Editing a minibinder against a DinB-like protein

The target was a DinB-like domain-containing protein from Bacillales.

Target sequence: MNSMNPRYELLQRLRNYTEEAIHFKPSAEAWSICQVTDHCLAVAHEYLDAAEACQEATGDSADSKTAFGAELFERGEFPTIKITLPPDMNQPPNNSLLRAELEAELVNLTVRMDEVEKKVVSIPATNRVKHDGFGWLNASEWYALVDMHFRHHERQFSELEQSLKGGS

Starting minibinder: QFEVYYDPLHYKRMTEKIEELIEELGGRQRRRLREIFEIIKRIIEDRGTEEAYDLLIRLYEAVEYGLLSDEVIEALLRAARRLERR

In silico complex, binder last:
Amino acid sequence: MNSMNPRYELLQRLRNYTEEAIHFKPSAEAWSICQVTDHCLAVAHEYLDAAEACQEATGDSADSKTAFGAELFERGEFPTIKITLPPDMNQPPNNSLLRAELEAELVNLTVRMDEVEKKVVSIPATNRVKHDGFGWLNASEWYALVDMHFRHHERQFSELEQSLKGGS
Amino acid sequence: QFEVYYDPLHYKRMTEKIEELIEELGGRQRRRLREIFEIIKRIIEDRGTEEAYDLLIRLYEAVEYGLLSDEVIEALLRAARRLERR
């Protein structure tokens, strides 16, 4: 029931939308379904790059998570707070990708995650790469961030769906 | 300005830009703004709260738009120190 893979859930959502729906922006500053998906994919690959980079990493014996990072991993989820962005910080992701391209990229990400998972099991937990904000994370922690980040955006996808239904 | 859900990307972009802008300043302004920036980063690393991010955004706007009078800098420093003590 609630053990659903968030990437699989997103794939099923995409299959239910037209191209028009996935590119719809509720406002000039808001991201479309396409843009949120593109963002999640880009961030996922960065997290996997960091997980792999842990293999070559050396760190100080004092390296640790920040208190914010420790709380995030204890809860297993990102905070659901909102912030007020200046307009020039809203560098929007790609809104020109086709639905089929987004679906293919989710499948490609899943294949990559399977490959990286096998590598992660052999990387010592003491090998860490620094995350801005969460502190020093090992390979398995970086890997775990991928689906945590997809789940973080599930509310955003639901709100976008409501905008489509409400006649935005 | 507009409201969005927090994402580590926003923090990363904002801190990188603030760093870039502060490095272009000279002397005393650079040192004072660096102090404020480091306090705010510590607060966020301890508690990633809306108030802490609002303060980071205030710093970003001050450096981006060059609103760097002694009064503005002192107000930012006072706000950062007050929040850190909580």

All structures and binding effects described here were computed with a model rather than measured.

The first variant, p.Tyr5Trp, was predicted to improve binding. On the binder's strand, tyrosine had rested against target Lys82 and Arg155 and hydrogen-bonded to Glu159. Tryptophan kept these contacts and added Thr80, Ile81 and Gln156, probably helping because its larger ring covered more surface while still donating a hydrogen bond. This variant became the incumbent, the base for further edits.

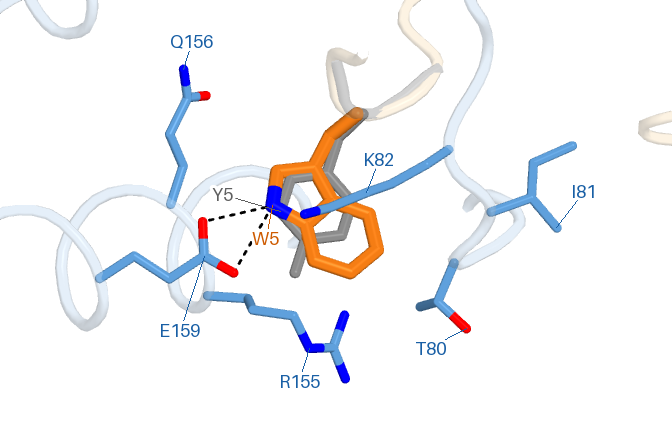
The p.Tyr5Trp edit, old side chain gray and new orange, with target residues including Lys82, Arg155 and Glu159 in blue. Here and below, any dashes link polar atoms that lie close in one sampled model; the text goes by what most predictions agree on, which may be fewer bonds.

For p.Arg47Asn/p.Ile57Asn, the predicted effect was negative. Binder loop residue Arg47 had only grazed the target, but Ile57, in the third helix, had packed against target Thr84 and Pro86. Asparagine scarcely reached them, making lost nonpolar packing the likelier cause.

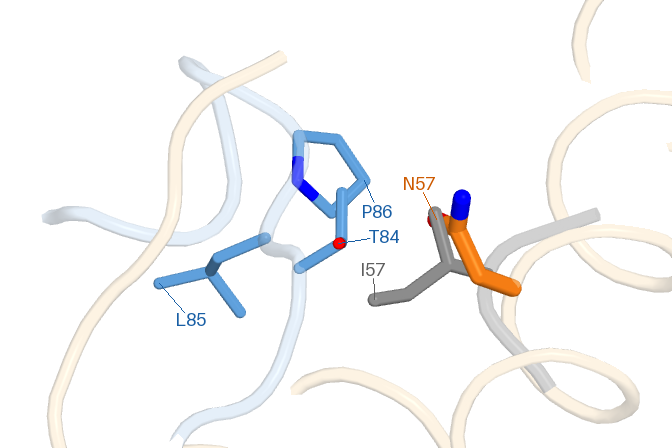
The p.Ile57Asn edit beside target Thr84, Leu85 and Pro86.

The modelled interface deteriorated with p.Lys12Gln/p.Asp54Lys. Neither helical position had much target contact, so the direct interactions explained little. Elsewhere, binder Arg13 lost its hydrogen bond to target Gln91, and binder Lys17 left target Met89.

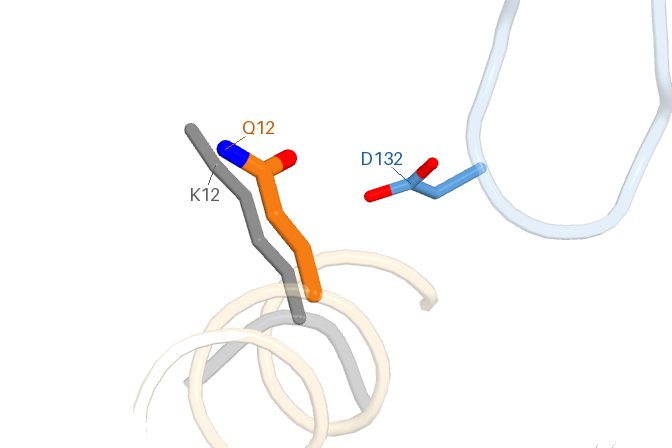
The p.Lys12Gln edit near target Asp132.

The pair p.His10Tyr/p.Glu50Lys was computed to be favorable and was carried forward. In the binder's first helix, Tyr10 met the same target residues as histidine had, Trp31, Ile83 and Leu85, a nonpolar patch that may suit the larger ring. Binder Lys50 made only light contact, while Arg13 gained hydrogen bonds to the target backbone at Met89 and Asn90. Neither edit could be credited alone.

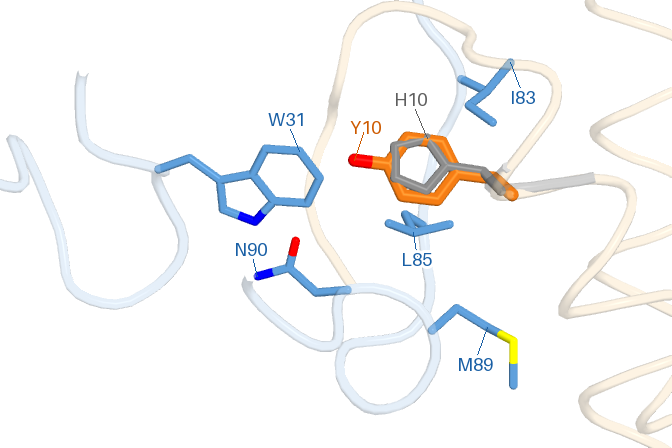
The p.His10Tyr edit among target Trp31, Ile83, Leu85, Met89 and Asn90.

With p.Tyr6Ile/p.Asp7His, the predicted effect was strongly negative, and no reliable bound arrangement emerged. In the loop after the binder's strand, Tyr6 had lain against target Pro79 and Ile81, while Asp7 hydrogen-bonded to target His39, His149 and His153. Another histidine plausibly fitted that cluster less well than a compact carboxylate, though losing the tyrosine may also have mattered.

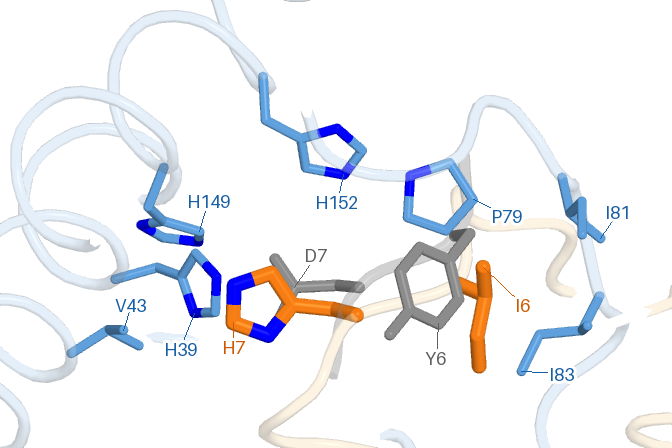
The p.Tyr6Ile/p.Asp7His edits with target His39, Pro79, Ile81, His149 and His152.

The variant p.Trp5Lys/p.Ile57Ser was expected to be a much weaker binder, and it could not be placed with confidence. It removed two packing side chains and introduced a positive charge where tryptophan had met target Lys82 and Arg155, possibly adding repulsion.

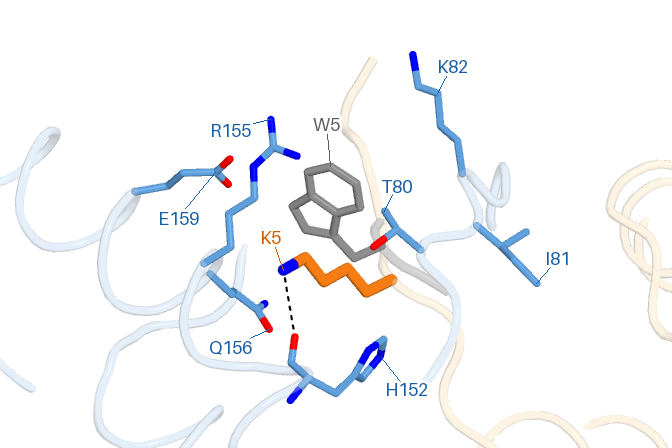
The p.Trp5Lys edit with target Thr80, Lys82, Arg155 and Glu159.

Next, p.Phe2Leu/p.Val4Phe was predicted to impair binding. Both strand positions kept their backbone hydrogen bonds, but Leu2 lost phenylalanine's packing against target Leu85, Pro87 and Asn90. Binder Phe4 reached target Asn90, although its bulk may have suited the paired strands less well than valine.

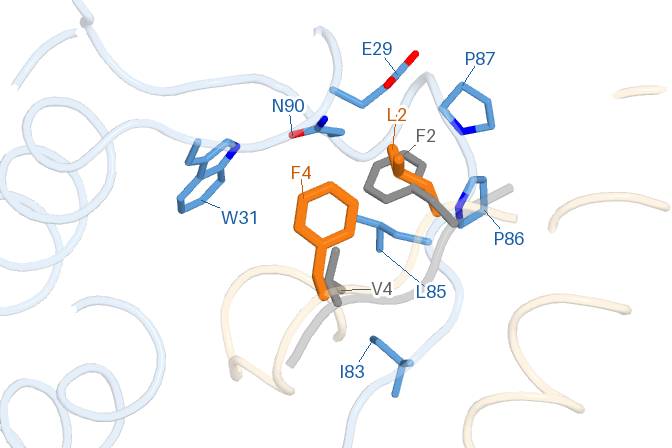
The p.Phe2Leu/p.Val4Phe edits with target Glu29, Ile83, Leu85, Pro87 and Asn90.

The combination p.Asp7Asn/p.Ile57Thr was computed to be unfavorable. Binder Asn7 held on to target His39 but lost His149 and His153. Binder Thr57 preserved its position's packing and added a hydrogen bond to the backbone of target Thr84. This suggested that the cost lay in offering the histidines a neutral amide instead of a carboxylate.

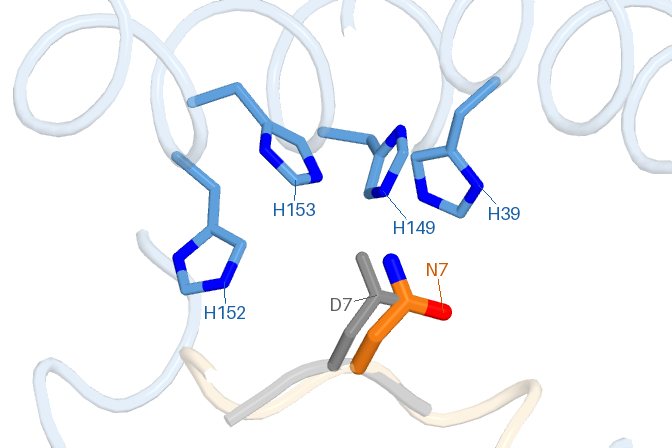
The p.Asp7Asn edit among target His39, His149, His152 and His153.

With p.Phe2Val/p.Tyr53Phe, the modelled interface improved, giving a new incumbent. Val2, a branched residue well suited to strands, retained the packing against target Leu85 and Asn90 that leucine had lacked. In the binder's third helix, Phe53 kept target Ile81 and exchanged Ile83 for Phe68, which binder Ile44 now touched too. Either edit could have supplied the gain.

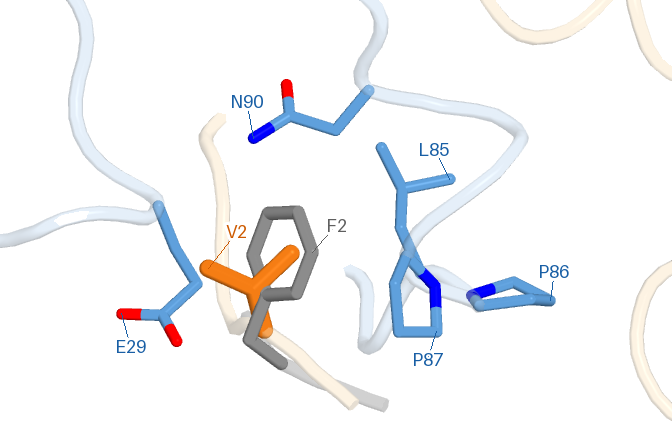
The p.Phe2Val edit beside target Glu29, Leu85, Pro87 and Asn90.

The predicted effect of p.Gly48Val/p.Tyr60Gln was roughly neutral, so the incumbent stayed. From a binder loop, Val48 settled against target Phe68, Pro79 and Ile81. Binder Gln60 gave up tyrosine's hydrogen bond to target Asp88 and most of its packing. The changes may have cancelled, or both may have mattered little.

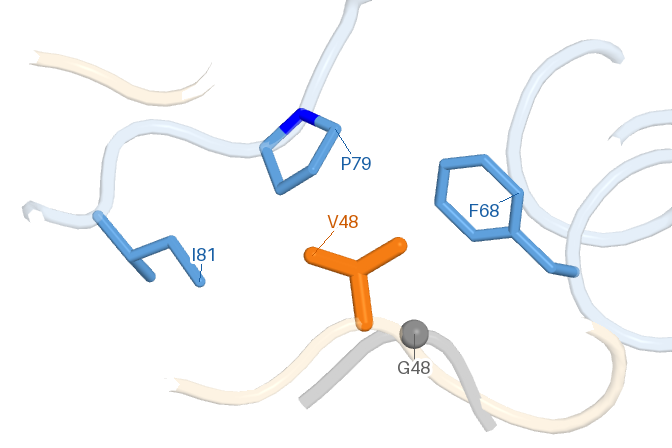
The p.Gly48Val edit with target Phe68, Pro79 and Ile81.

Combining p.Glu45Tyr/p.Gly48Val left predicted binding about the same, and neither edit was kept. In the binder's second helix, Tyr45 preserved backbone hydrogen bonds with target Ala67 and Phe68 while trading one to Thr66 for one to Asp132. Binder Val48 again added packing without evident benefit.

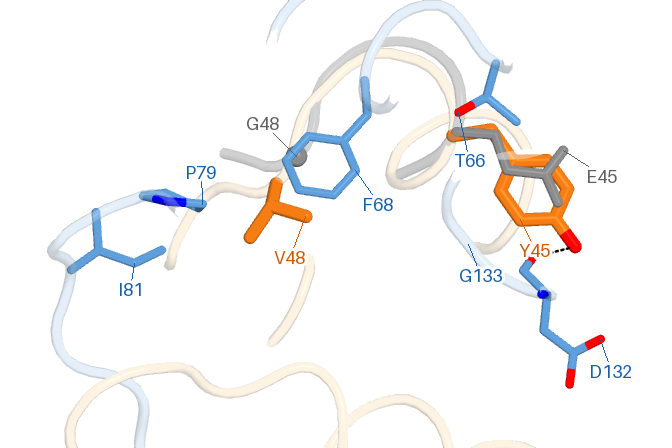
The p.Glu45Tyr/p.Gly48Val edits with target Thr66, Phe68, Pro79 and Asp132.

Under p.Tyr6Arg/p.Glu45Met, the modelled interface deteriorated sharply. Binder Met45 kept glutamate's contacts, but the binder shifted. Its Arg6 lost the backbone pairing with target Ile81 and bonded instead to the histidines that Asp7 had engaged. Binder Val2 switched partners from target Leu85 to Ile83, suggesting that Tyr6 had helped hold the strand in register.

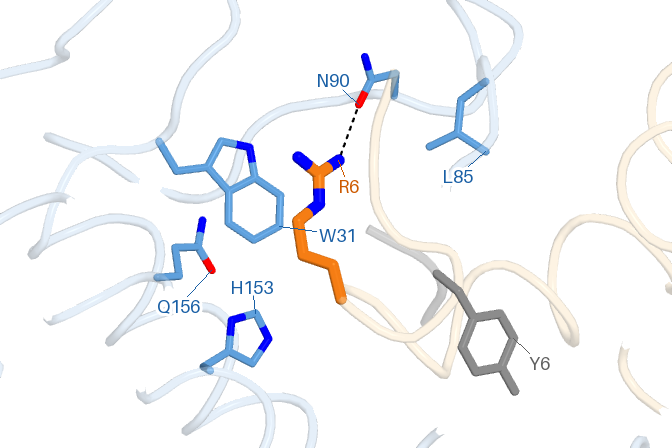
The p.Tyr6Arg edit, with the old binder overlaid on the new pose, near target Trp31, Asn90 and His153.

On its own, p.Glu45His was computed to be about neutral and was not adopted. Like tyrosine, histidine reached target Asp132 and Gly133 while keeping the backbone bonds to Ala67 and Phe68, which need no particular side chain.

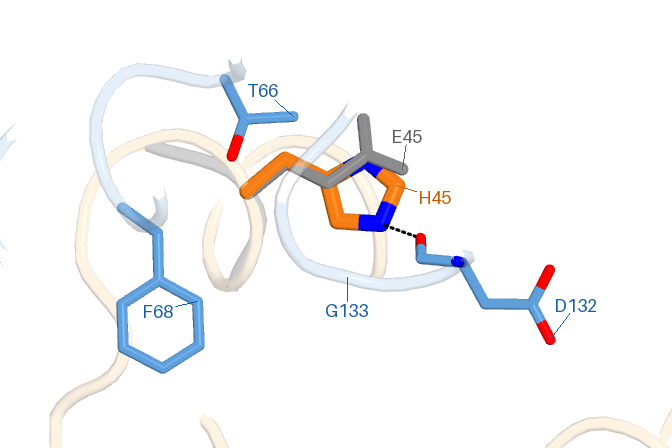
The p.Glu45His edit with target Thr66, Phe68, Asp132 and Gly133.

The variant p.Glu45Gln/p.Lys50Trp was predicted to impair binding severely. Binder Gln45 kept the existing contacts and added a hydrogen bond to target Asp132. In the incumbent, Lys50 had bonded to the backbone of target Lys82, which tryptophan merely brushed. Position 50 was thus the likelier cause, though the contacts hardly explained so large a drop.

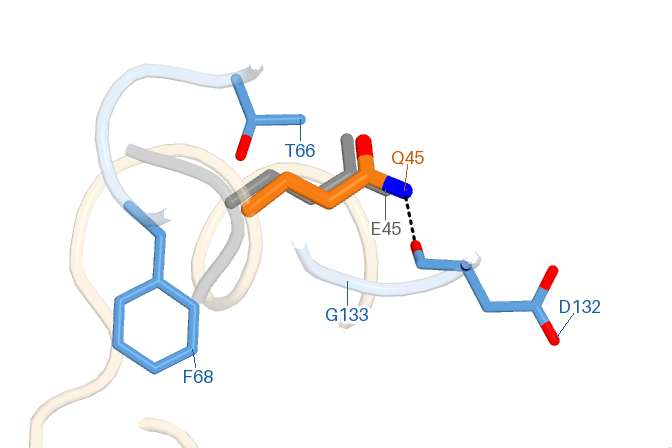
The p.Glu45Gln edit with target Thr66, Phe68, Asp132 and Gly133.

For p.Asp46His/p.Tyr65Ile, predicted binding was essentially unchanged, and the incumbent stood. Both helical positions had been peripheral. Binder His46 gained a backbone hydrogen bond with target Phe68, while binder Ile65 made no lasting contact.

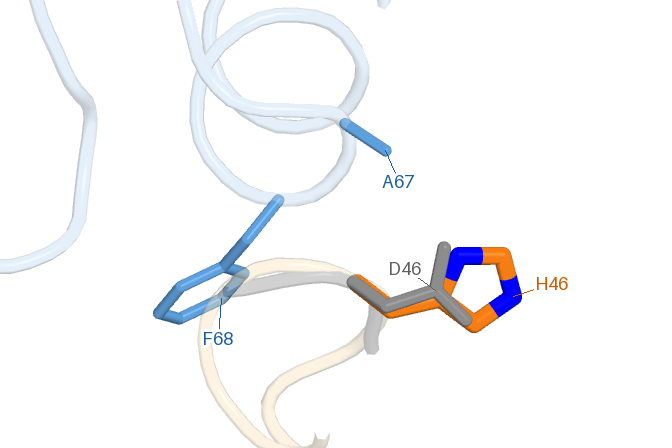
The p.Asp46His edit beside target Ala67 and Phe68.

The design carrying p.Glu3Tyr/p.Leu9His was expected to be a weaker binder. On its strand, Tyr3 added contact with target Ile83, but in its first helix, His9 lost leucine's packing against target Trp31. Neighboring binder Tyr10 also lost target Ile83 and Asn90, so a more polar residue may have unsettled this patch.

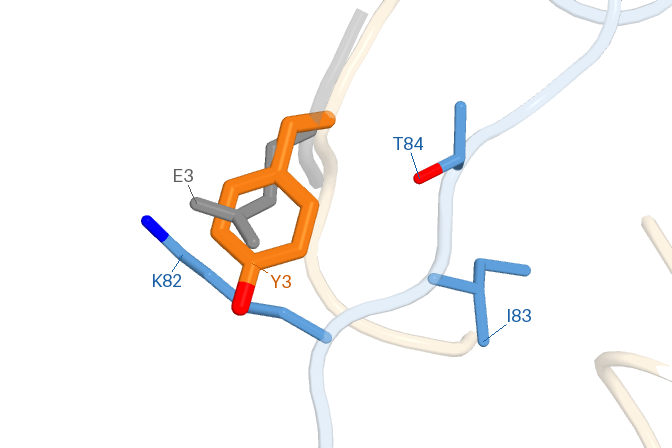
The p.Glu3Tyr edit with target Lys82, Ile83 and Thr84.

The predicted effect of p.Glu45Gln/p.Phe53Ile was negative. Binder Gln45 behaved as before, while Ile53 touched target Ile83 instead of Phe68 and Ile81. Losing the aromatic ring was a plausible cause, but both variants containing Gln45 fared poorly, so that edit could not be cleared.

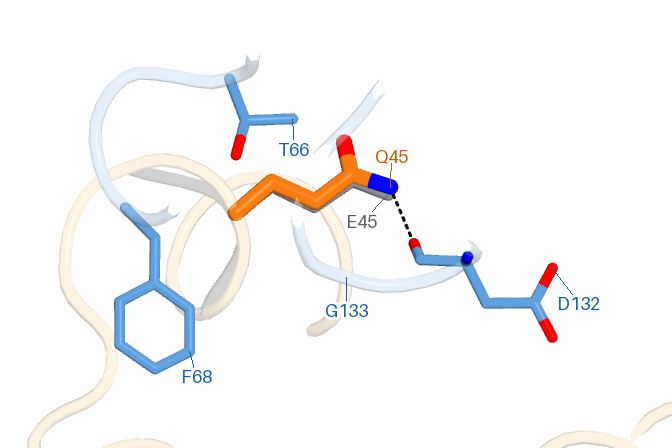
The p.Glu45Gln edit near target Thr66, Phe68, Asp132 and Gly133.

The best design overall carried p.Phe2Val/p.Tyr5Trp/p.His10Tyr/p.Glu50Lys/p.Tyr53Phe. Its interface was modelled with confidence, and it was expected to be a much stronger binder than the starting design.

Final sequence: QVEVWYDPLYYKRMTEKIEELIEELGGRQRRRLREIFEIIKRIIEDRGTKEAFDLLIRLYEAVEYGLLSDEVIEALLRAARRLERR

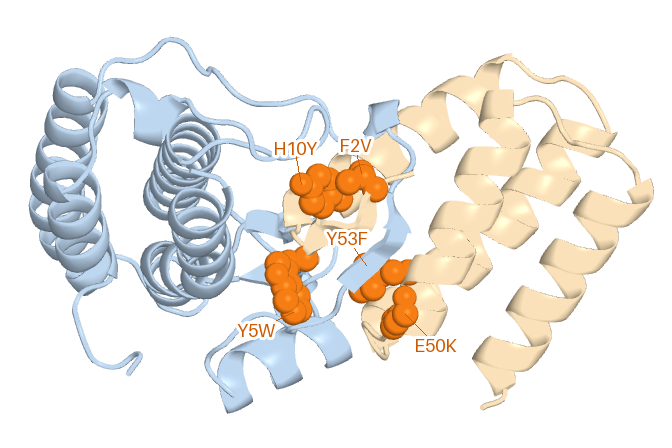
The final complex, target pale blue and binder pale orange, with side chains that differ from the start as orange spheres.

The predictions favored a binder strand paired with the target backbone at Ile81, Ile83 and Leu85, with compact valines at binder positions 2 and 4. Tryptophan at position 5 was the only gain traced to a single edit. In the following loop, they favored Tyr6 against target Pro79 and Ile81, and the Asp7 carboxylate facing the target's histidine cluster.

In the binder's helices, the preferred set was nonpolar Leu9 and Ile57, aromatic Tyr10 and Phe53, and Lys50 within reach of the target backbone, all inferred from paired edits. Position 45 bonded mainly through its backbone and tolerated histidine or tyrosine. The predictions argued against disturbing positions 5 to 7, placing bulky rings at 4 or 50, or making 9 or 57 polar, and extra contacts from positions 45, 46 and 48 brought no clear gain.